# Antibody variants against a bacterial DUF861 domain-containing protein

The target is a bacterial DUF861 domain-containing protein: MSASIVRLDGEVEADTSEPAGDRLIAGHPRMEVRNYFADGTQQFFAGRWSATRGKWRIRYTENELCVMTAGRVVLESTTGQRCTFGPGDAFVVPAGFVGTWEVIEDCAKIYAIFESKD

The starting antibody Fv, numbered sequentially along each chain, is: VH: EVQLVESGGGLVKPGGSLRLSCAASGFTFSDHSMHWVRQTPEKRLEWVATIYKDGSRTYFPDSVKGRFTISRDNAKNSLYLQMNSLRAEDTAVYYCAREGVIDNGNWIFGLDVWGQGTTVTVSS VL: DIVMTQTPLSLSVTPGQPASISCKSSQRLSLSQDDSYLNWYLQKPGQSPQLLIYFISDRFSGVPDRFSGSGSGTDFTLKISRVEAEDVGVYYCMQLSKYPYTFGGGTKVEIK

Modelled complex:
Amino acid sequence: MSASIVRLDGEVEADTSEPAGDRLIAGHPRMEVRNYFADGTQQFFAGRWSATRGKWRIRYTENELCVMTAGRVVLESTTGQRCTFGPGDAFVVPAGFVGTWEVIEDCAKIYAIFESKD
Amino acid sequence: EVQLVESGGGLVKPGGSLRLSCAASGFTFSDHSMHWVRQTPEKRLEWVATIYKDGSRTYFPDSVKGRFTISRDNAKNSLYLQMNSLRAEDTAVYYCAREGVIDNGNWIFGLDVWGQGTTVTVSS
Amino acid sequence: DIVMTQTPLSLSVTPGQPASISCKSSQRLSLSQDDSYLNWYLQKPGQSPQLLIYFISDRFSGVPDRFSGSGSGTDFTLKISRVEAEDVGVYYCMQLSKYPYTFGGGTKVEIK
Repeated sequence: MSASIVRLDGEVEADTSEPAGDRLIAGHPRMEVRNYFADGTQQFFAGRWSATRGKWRIRYTENELCVMTAGRVVLESTTGQRCTFGPGDAFVVPAGFVGTWEVIEDCAKIYAIFESKD
Repeated sequence: EVQLVESGGGLVKPGGSLRLSCAASGFTFSDHSMHWVRQTPEKRLEWVATIYKDGSRTYFPDSVKGRFTISRDNAKNSLYLQMNSLRAEDTAVYYCAREGVIDNGNWIFGLDVWGQGTTVTVSS
Repeated sequence: DIVMTQTPLSLSVTPGQPASISCKSSQRLSLSQDDSYLNWYLQKPGQSPQLLIYFISDRFSGVPDRFSGSGSGTDFTLKISRVEAEDVGVYYCMQLSKYPYTFGGGTKVEIK
């Protein structure tokens, strides 16, 4: 079976959310996810994400490549590493990361996610 | 000796109202988001309300939205659930539950302390 | 709403033998920022639920190391390496990744 190229720009209904409970630190952030691709093993995903201003706690079990397309964000680890990202910046949030995600200016990113089953 | 003690349950007719209370002790109440969870006679657990630690936000499932109100008084270490327009399917044991707190980088995202529950029966 | 499906509905275990409980979600719990906040609770007879495992695999303080959690995506498992008499009760999984928070239907564990 021949696979098709998948664009990350079509009509996909957004899944909306907000940081729940004590994960929220500041603001009233709202997040939207549009997942355009999931592989047959359900381990690789690609899509678009956006969020409004706020700050919340994150804890990752998956590796995520992020390419910022808009806005400005600050990620800070519990060990004190602090990074600021804006449009065009690319970074990886690796599995095992614990820290905070802060949206300084309403932001958007393209993501690719890999989840190991082992 | 962290404790949550619910009160205010009872028998009520359909369409009636009840107000549940939860008294907290042994911890800093204002540091924690709080929840109500009910257990039906069939032993199913259902989340029914959340209130943020400062009271600024509340959340409900569609099954109770518009009928139930959650509130807290941090000065009195008290959580409340106002239940209006009660229906037979609201019959359950209602638990007050505390959301866990982060300590030294160890995040506890869960309902780590539960009360003993108070029984609400909605029957003709 | 995310539906959480537990299997089996009940199991009867010889003391000292392992037990395994499955919890499956109707959609992935984690997808960019929405991490898998999947917890396990035990309700012993006559008691309220108590937290055993949070964030898929982290044991809550005081929980014996014979309890372990694992899983990813939509498939999650609680294992008891050697069941003891004090482990009887109903086990529930719960997702806290997205509102509304939802529980599995429960798995009753008994000693035979």

Every structure and binding outcome described here comes from computation rather than experiment.

## Heavy Ile108 to Leu

Heavy Ile108, in CDR-H3, has no lasting contact with the target. Changing it to Leu leaves predicted affinity about the same. Leu makes no steady contact either, so the starting sequence remains the working design.

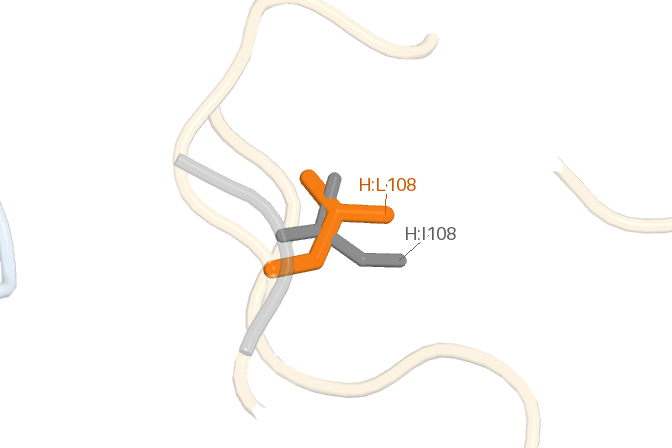
Heavy Ile108 to Leu, with the old side chain gray and the new orange; target residues, blue in close-ups, are too distant to appear. Throughout, dashed lines are the polar contacts of just the one model drawn; some don't hold up in repeat predictions, and the text doesn't count them.

## Light Leu96 to Tyr

Light Leu96, in CDR-L3, hydrogen-bonds through its backbone to target Arg23. The Tyr mutant scores level with the working design. The bond persists, and the ring adds no contact.

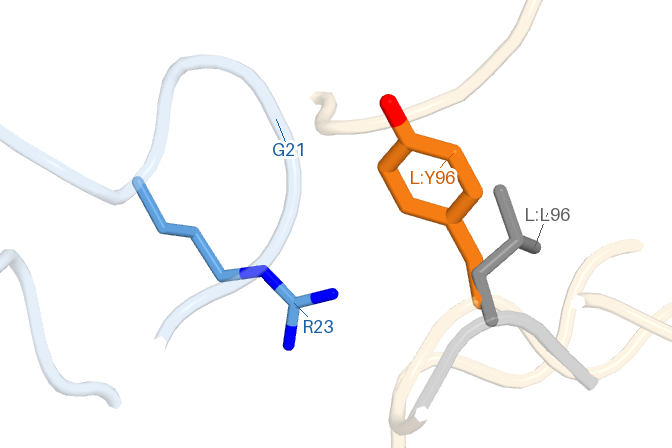
Light Leu96 to Tyr, beside target Gly21 and Arg23.

## Light Phe55 to Ile

In CDR-L2, light Phe55 rests against target Arg59 and Thr61. Replacing it with Ile is predicted to destabilize the complex. Ile reaches only Arg59, and the bond from light Leu96 to target Arg23 disappears. A broad ring probably covers this strand edge better than a short, branched side chain.

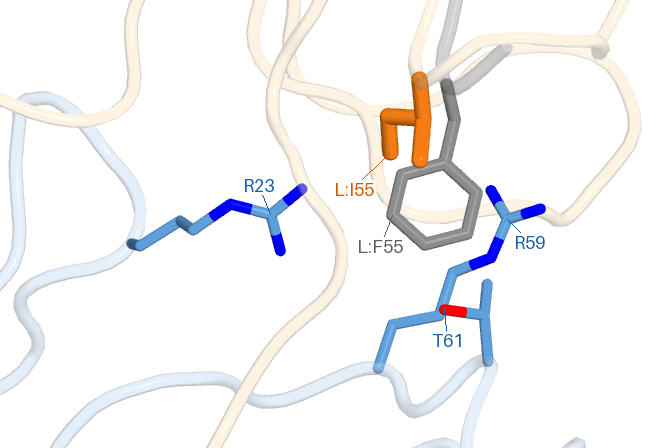
Light Phe55 to Ile, with target Arg23, Arg59 and Thr61.

## Light Tyr101 to Trp

Light Tyr101, in CDR-L3, lies against target Ala20. With Trp here, predicted affinity holds steady. The larger ring also covers target Gly21, and light Asp35 meets target Tyr60, but light Leu96 loses its bond to target Arg23. These gains and losses may cancel.

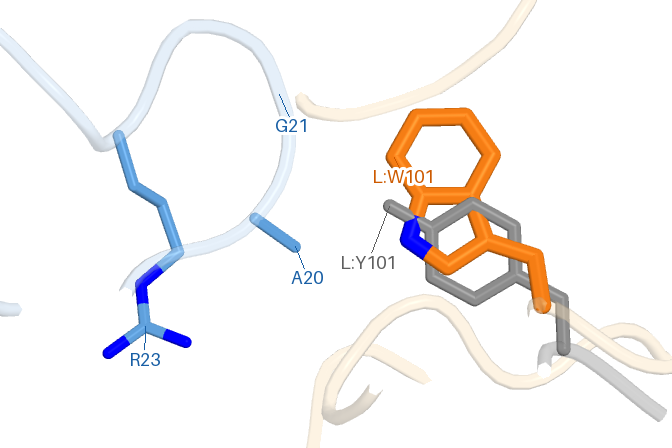
Light Tyr101 to Trp, near target Ala20, Gly21 and Arg23.

## Light Arg28 to Lys

Light Arg28, in CDR-L1, contacts target Phe45 and forms a salt bridge with target Glu115. The change to Lys is expected to make little difference. Lys preserves both interactions, suggesting that either long, positive side chain serves. The backbone of light Ser32 also gains a hydrogen bond to target Glu62.

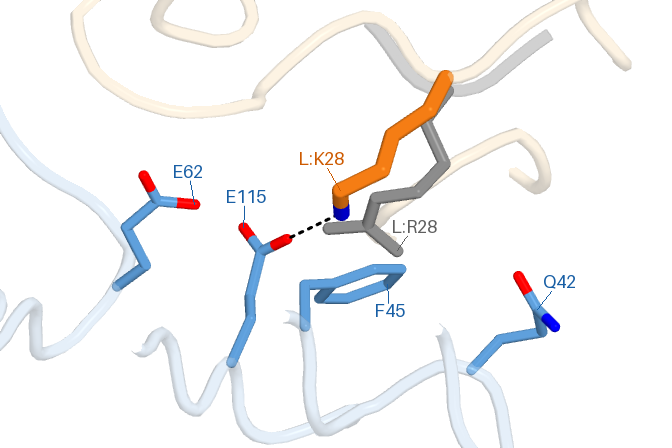
Light Arg28 to Lys, among target Gln42, Phe45, Glu62 and Glu115.

## Heavy Ser33 to Asn

Heavy Ser33, in CDR-H1, hydrogen-bonds to target Asp22 through both backbone and side chain. The Asn mutant scores about the same as the working design. Asn only grazes target Gly21 and Asp22, so those bonds appear dispensable.

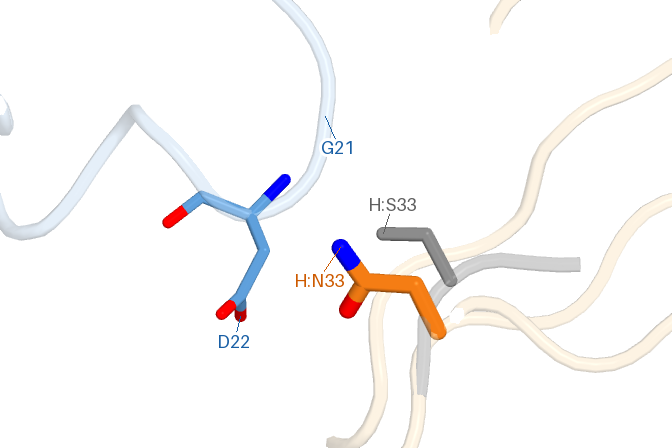
Heavy Ser33 to Asn, beside target Gly21 and Asp22.

## Heavy Arg57 to Val

From CDR-H2, heavy Arg57 lies along target Leu24 and His28, hydrogen-bonding to His28 and the backbone of target Gly27. Predicted affinity falls when it becomes Val. Only a glancing contact with His28 remains, probably because Val lacks the reach and side-chain donors to engage this loop.

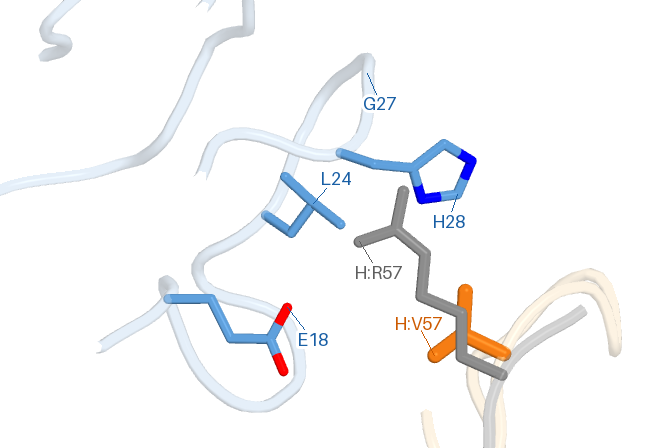
Heavy Arg57 to Val, with target Glu18, Leu24, Gly27 and His28.

## Heavy Glu99 to Asn

Heavy Glu99, in CDR-H3, sits against target Gly21 and Asp22 and hydrogen-bonds to the latter's backbone, bringing like charges close. Changing it to Asn is expected to hurt. Asn hardly reaches Asp22, and light Leu96 loses its bond to target Arg23, although heavy Phe109 and light Leu31 gain contacts. The reach and hydrogen bond of Glu seem to outweigh any repulsion.

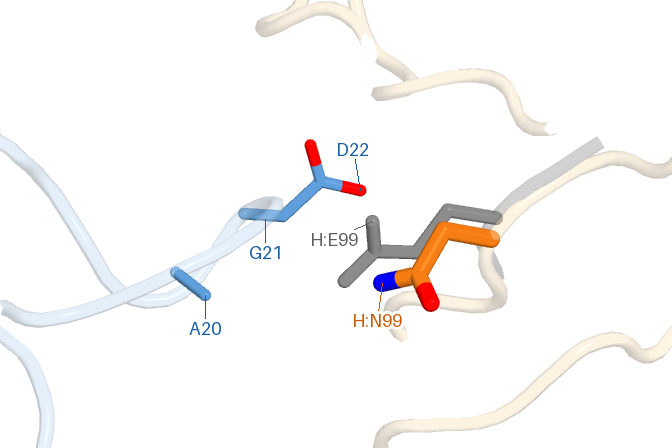
Heavy Glu99 to Asn, near target Ala20, Gly21 and Asp22.

## Heavy Ser33 to Arg

Heavy Ser33, still hydrogen-bonded to target Asp22, now becomes Arg. This mutant scores far below the working design. Arg presses against target Gly21 without forming a salt bridge to Asp22. Heavy Arg57 loses its packing against target Leu24, while heavy Phe109 and light Leu96 lose contacts with target Arg23. Since Asn is tolerated, the likely cause is bulk that disturbs the loop's fit.

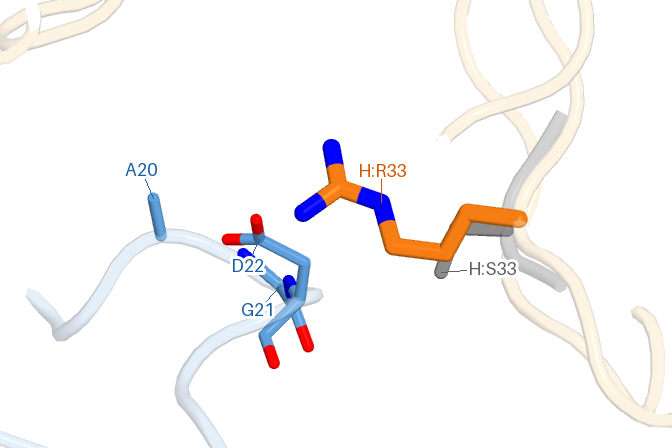
Heavy Ser33 to Arg, with target Ala20, Gly21 and Asp22.

## Heavy Gly110 to Ala

Heavy Gly110, in CDR-H3, makes no persistent target contact. Ala here is predicted to stabilize the complex and enters the working design. It has no steady partner on the target either, so contacts do not explain the gain. Being less flexible than Gly, Ala may help hold the loop's shape.

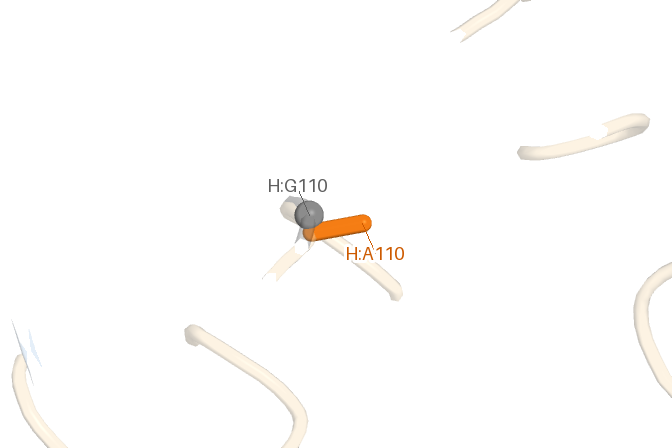
Heavy Gly110 to Ala, with no target residue near enough to show.

## Light Leu96 to Asn

Light Leu96, whose backbone bonds to target Arg23, next becomes Asn. Predicted affinity rises, and the change is kept alongside heavy Ala110. The same backbone bond remains, leaving the gain unexplained by contacts. A compact, polar side chain may suit these surroundings better than Leu or Tyr.

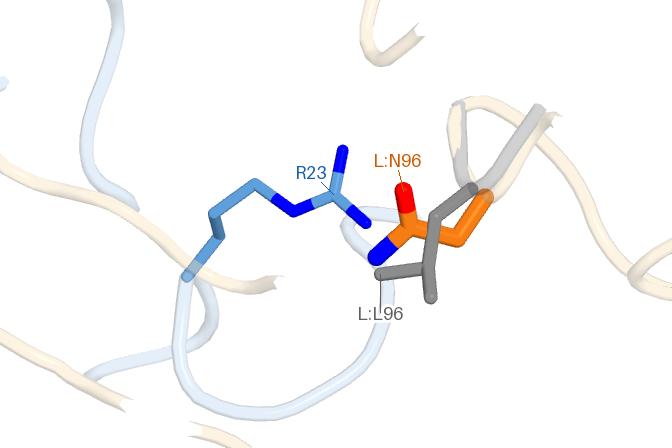
Light Leu96 to Asn, beside target Arg23.

## Light Ser97 to Ala

In CDR-L3, light Ser97 brushes target Ala20 and Arg23. Ala is expected neither to help nor to hurt. It makes the same faint contacts, suggesting that the hydroxyl contributes little. Elsewhere, light Gln33 loses a hydrogen bond to target Trp56, and light Asp34 no longer lies close to target Asp15.

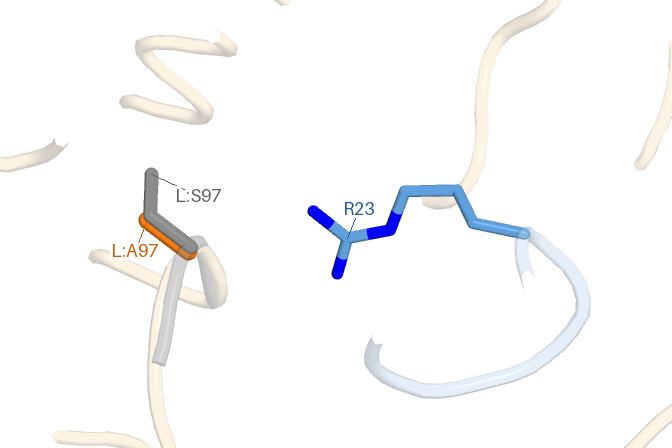
Light Ser97 to Ala, near target Arg23.

## Heavy Val101 to Ile

Heavy Val101, in CDR-H3, only skims target Asp22. The Ile mutant scores on a par with the working design. Its contact is equally marginal, so the added carbon apparently finds nothing to fill.

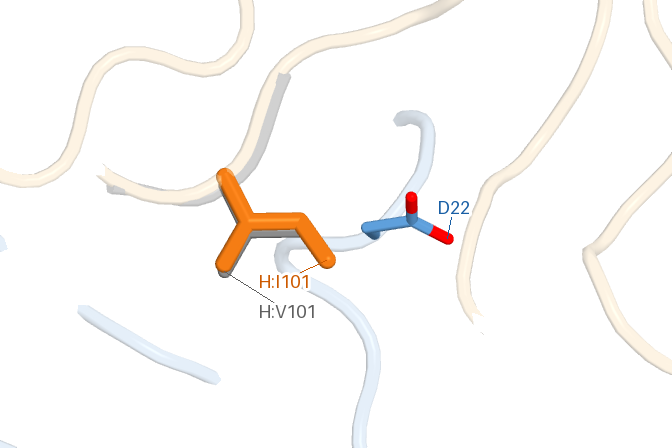
Heavy Val101 to Ile, beside target Asp22.

## Light Asp34 to Gly

Light Asp34, in CDR-L1, hydrogen-bonds to target Ser17 and lies near the like-charged target Asp15. Changing it to Gly is expected to help, and Gly joins the working design. It sits loosely beside target Arg59 through Glu62. Light Gln33 gains packing against target Trp56 but loses its bond to target Tyr60, and light Ser72, in the framework, meets target Glu115. Charge relief may contribute, as may a more flexible backbone that lets the loop resettle.

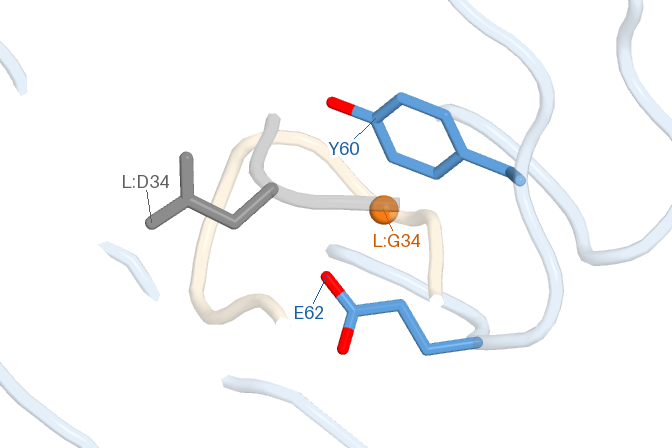
Light Asp34 to Gly, with the old binder overlaid on the new pose near target Tyr60 and Glu62.

## Heavy Tyr52 to Gly

Heavy Tyr52, in CDR-H2, covers target Gly21 and Leu24 and hydrogen-bonds to the Leu24 backbone. With Gly instead, predicted affinity is essentially unchanged. Those contacts vanish, as do the heavy Arg57 contacts with target His28 and the heavy Tyr59 bond to target Glu18. New interactions may compensate: heavy Lys53 meets target Asp22, and light Tyr101 bonds to the target Gly21 backbone.

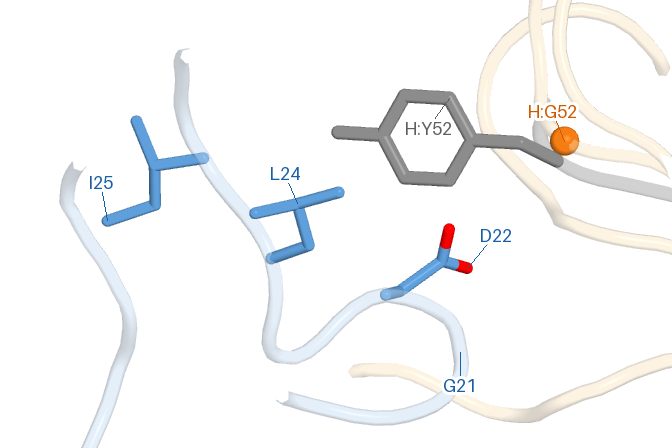
Heavy Tyr52 to Gly, with target Gly21, Asp22, Leu24 and Ile25.

## Heavy Lys53 to His

Heavy Lys53, in CDR-H2, places its positive charge near target Arg57. The His mutant scores about even with the working design. His grazes target Asp22, while heavy Tyr59 loses contact with target Glu18 and light Arg28 loses a salt bridge to target Glu62. These losses may offset any relief from repulsion.

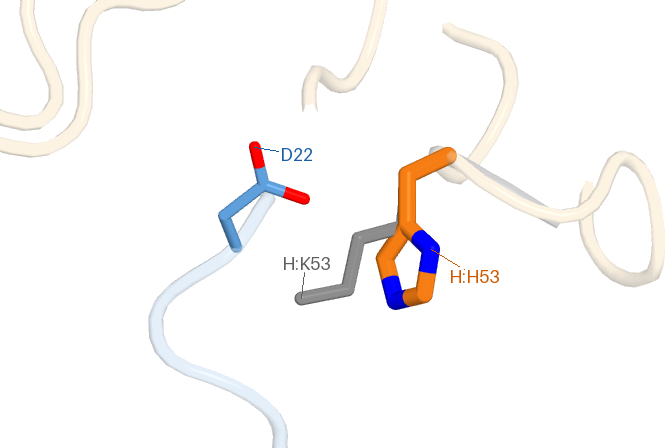
Heavy Lys53 to His, near target Asp22.

## The final design and what the target favors

The best design combines heavy Gly110 to Ala, light Leu96 to Asn and light Asp34 to Gly, and its predicted affinity is far above that of the start.

Its sequence is: VH: EVQLVESGGGLVKPGGSLRLSCAASGFTFSDHSMHWVRQTPEKRLEWVATIYKDGSRTYFPDSVKGRFTISRDNAKNSLYLQMNSLRAEDTAVYYCAREGVIDNGNWIFALDVWGQGTTVTVSS VL: DIVMTQTPLSLSVTPGQPASISCKSSQRLSLSQGDSYLNWYLQKPGQSPQLLIYFISDRFSGVPDRFSGSGSGTDFTLKISRVEAEDVGVYYCMQNSKYPYTFGGGTKVEIK

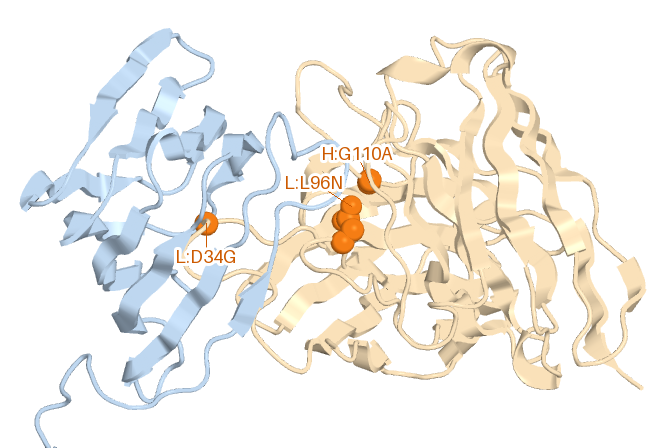
The final complex, with the target pale blue, the binder pale orange and the changed side chains as orange spheres.

The predictions favor long, hydrogen-bonding side chains against the target loop from Gly21 to His28, namely Arg at heavy 57 and Glu at heavy 99, together with an aromatic ring at light 55 over target Arg59 and Thr61. They also favor Ala at heavy 110, Asn at light 96 and Gly at light 34, although none adds a firm side-chain contact. Light 28 accepts either Arg or Lys opposite target Glu115. Heavy Trp107 and Phe109 and light Leu31 through Gln33 supply much of the remaining modelled interface, but their preferences are untested.

The changes predicted to hurt, and so best avoided, are shortening heavy Arg57 or Glu99, removing the ring of light Phe55 and, above all, placing a side chain as bulky as Arg at heavy 33.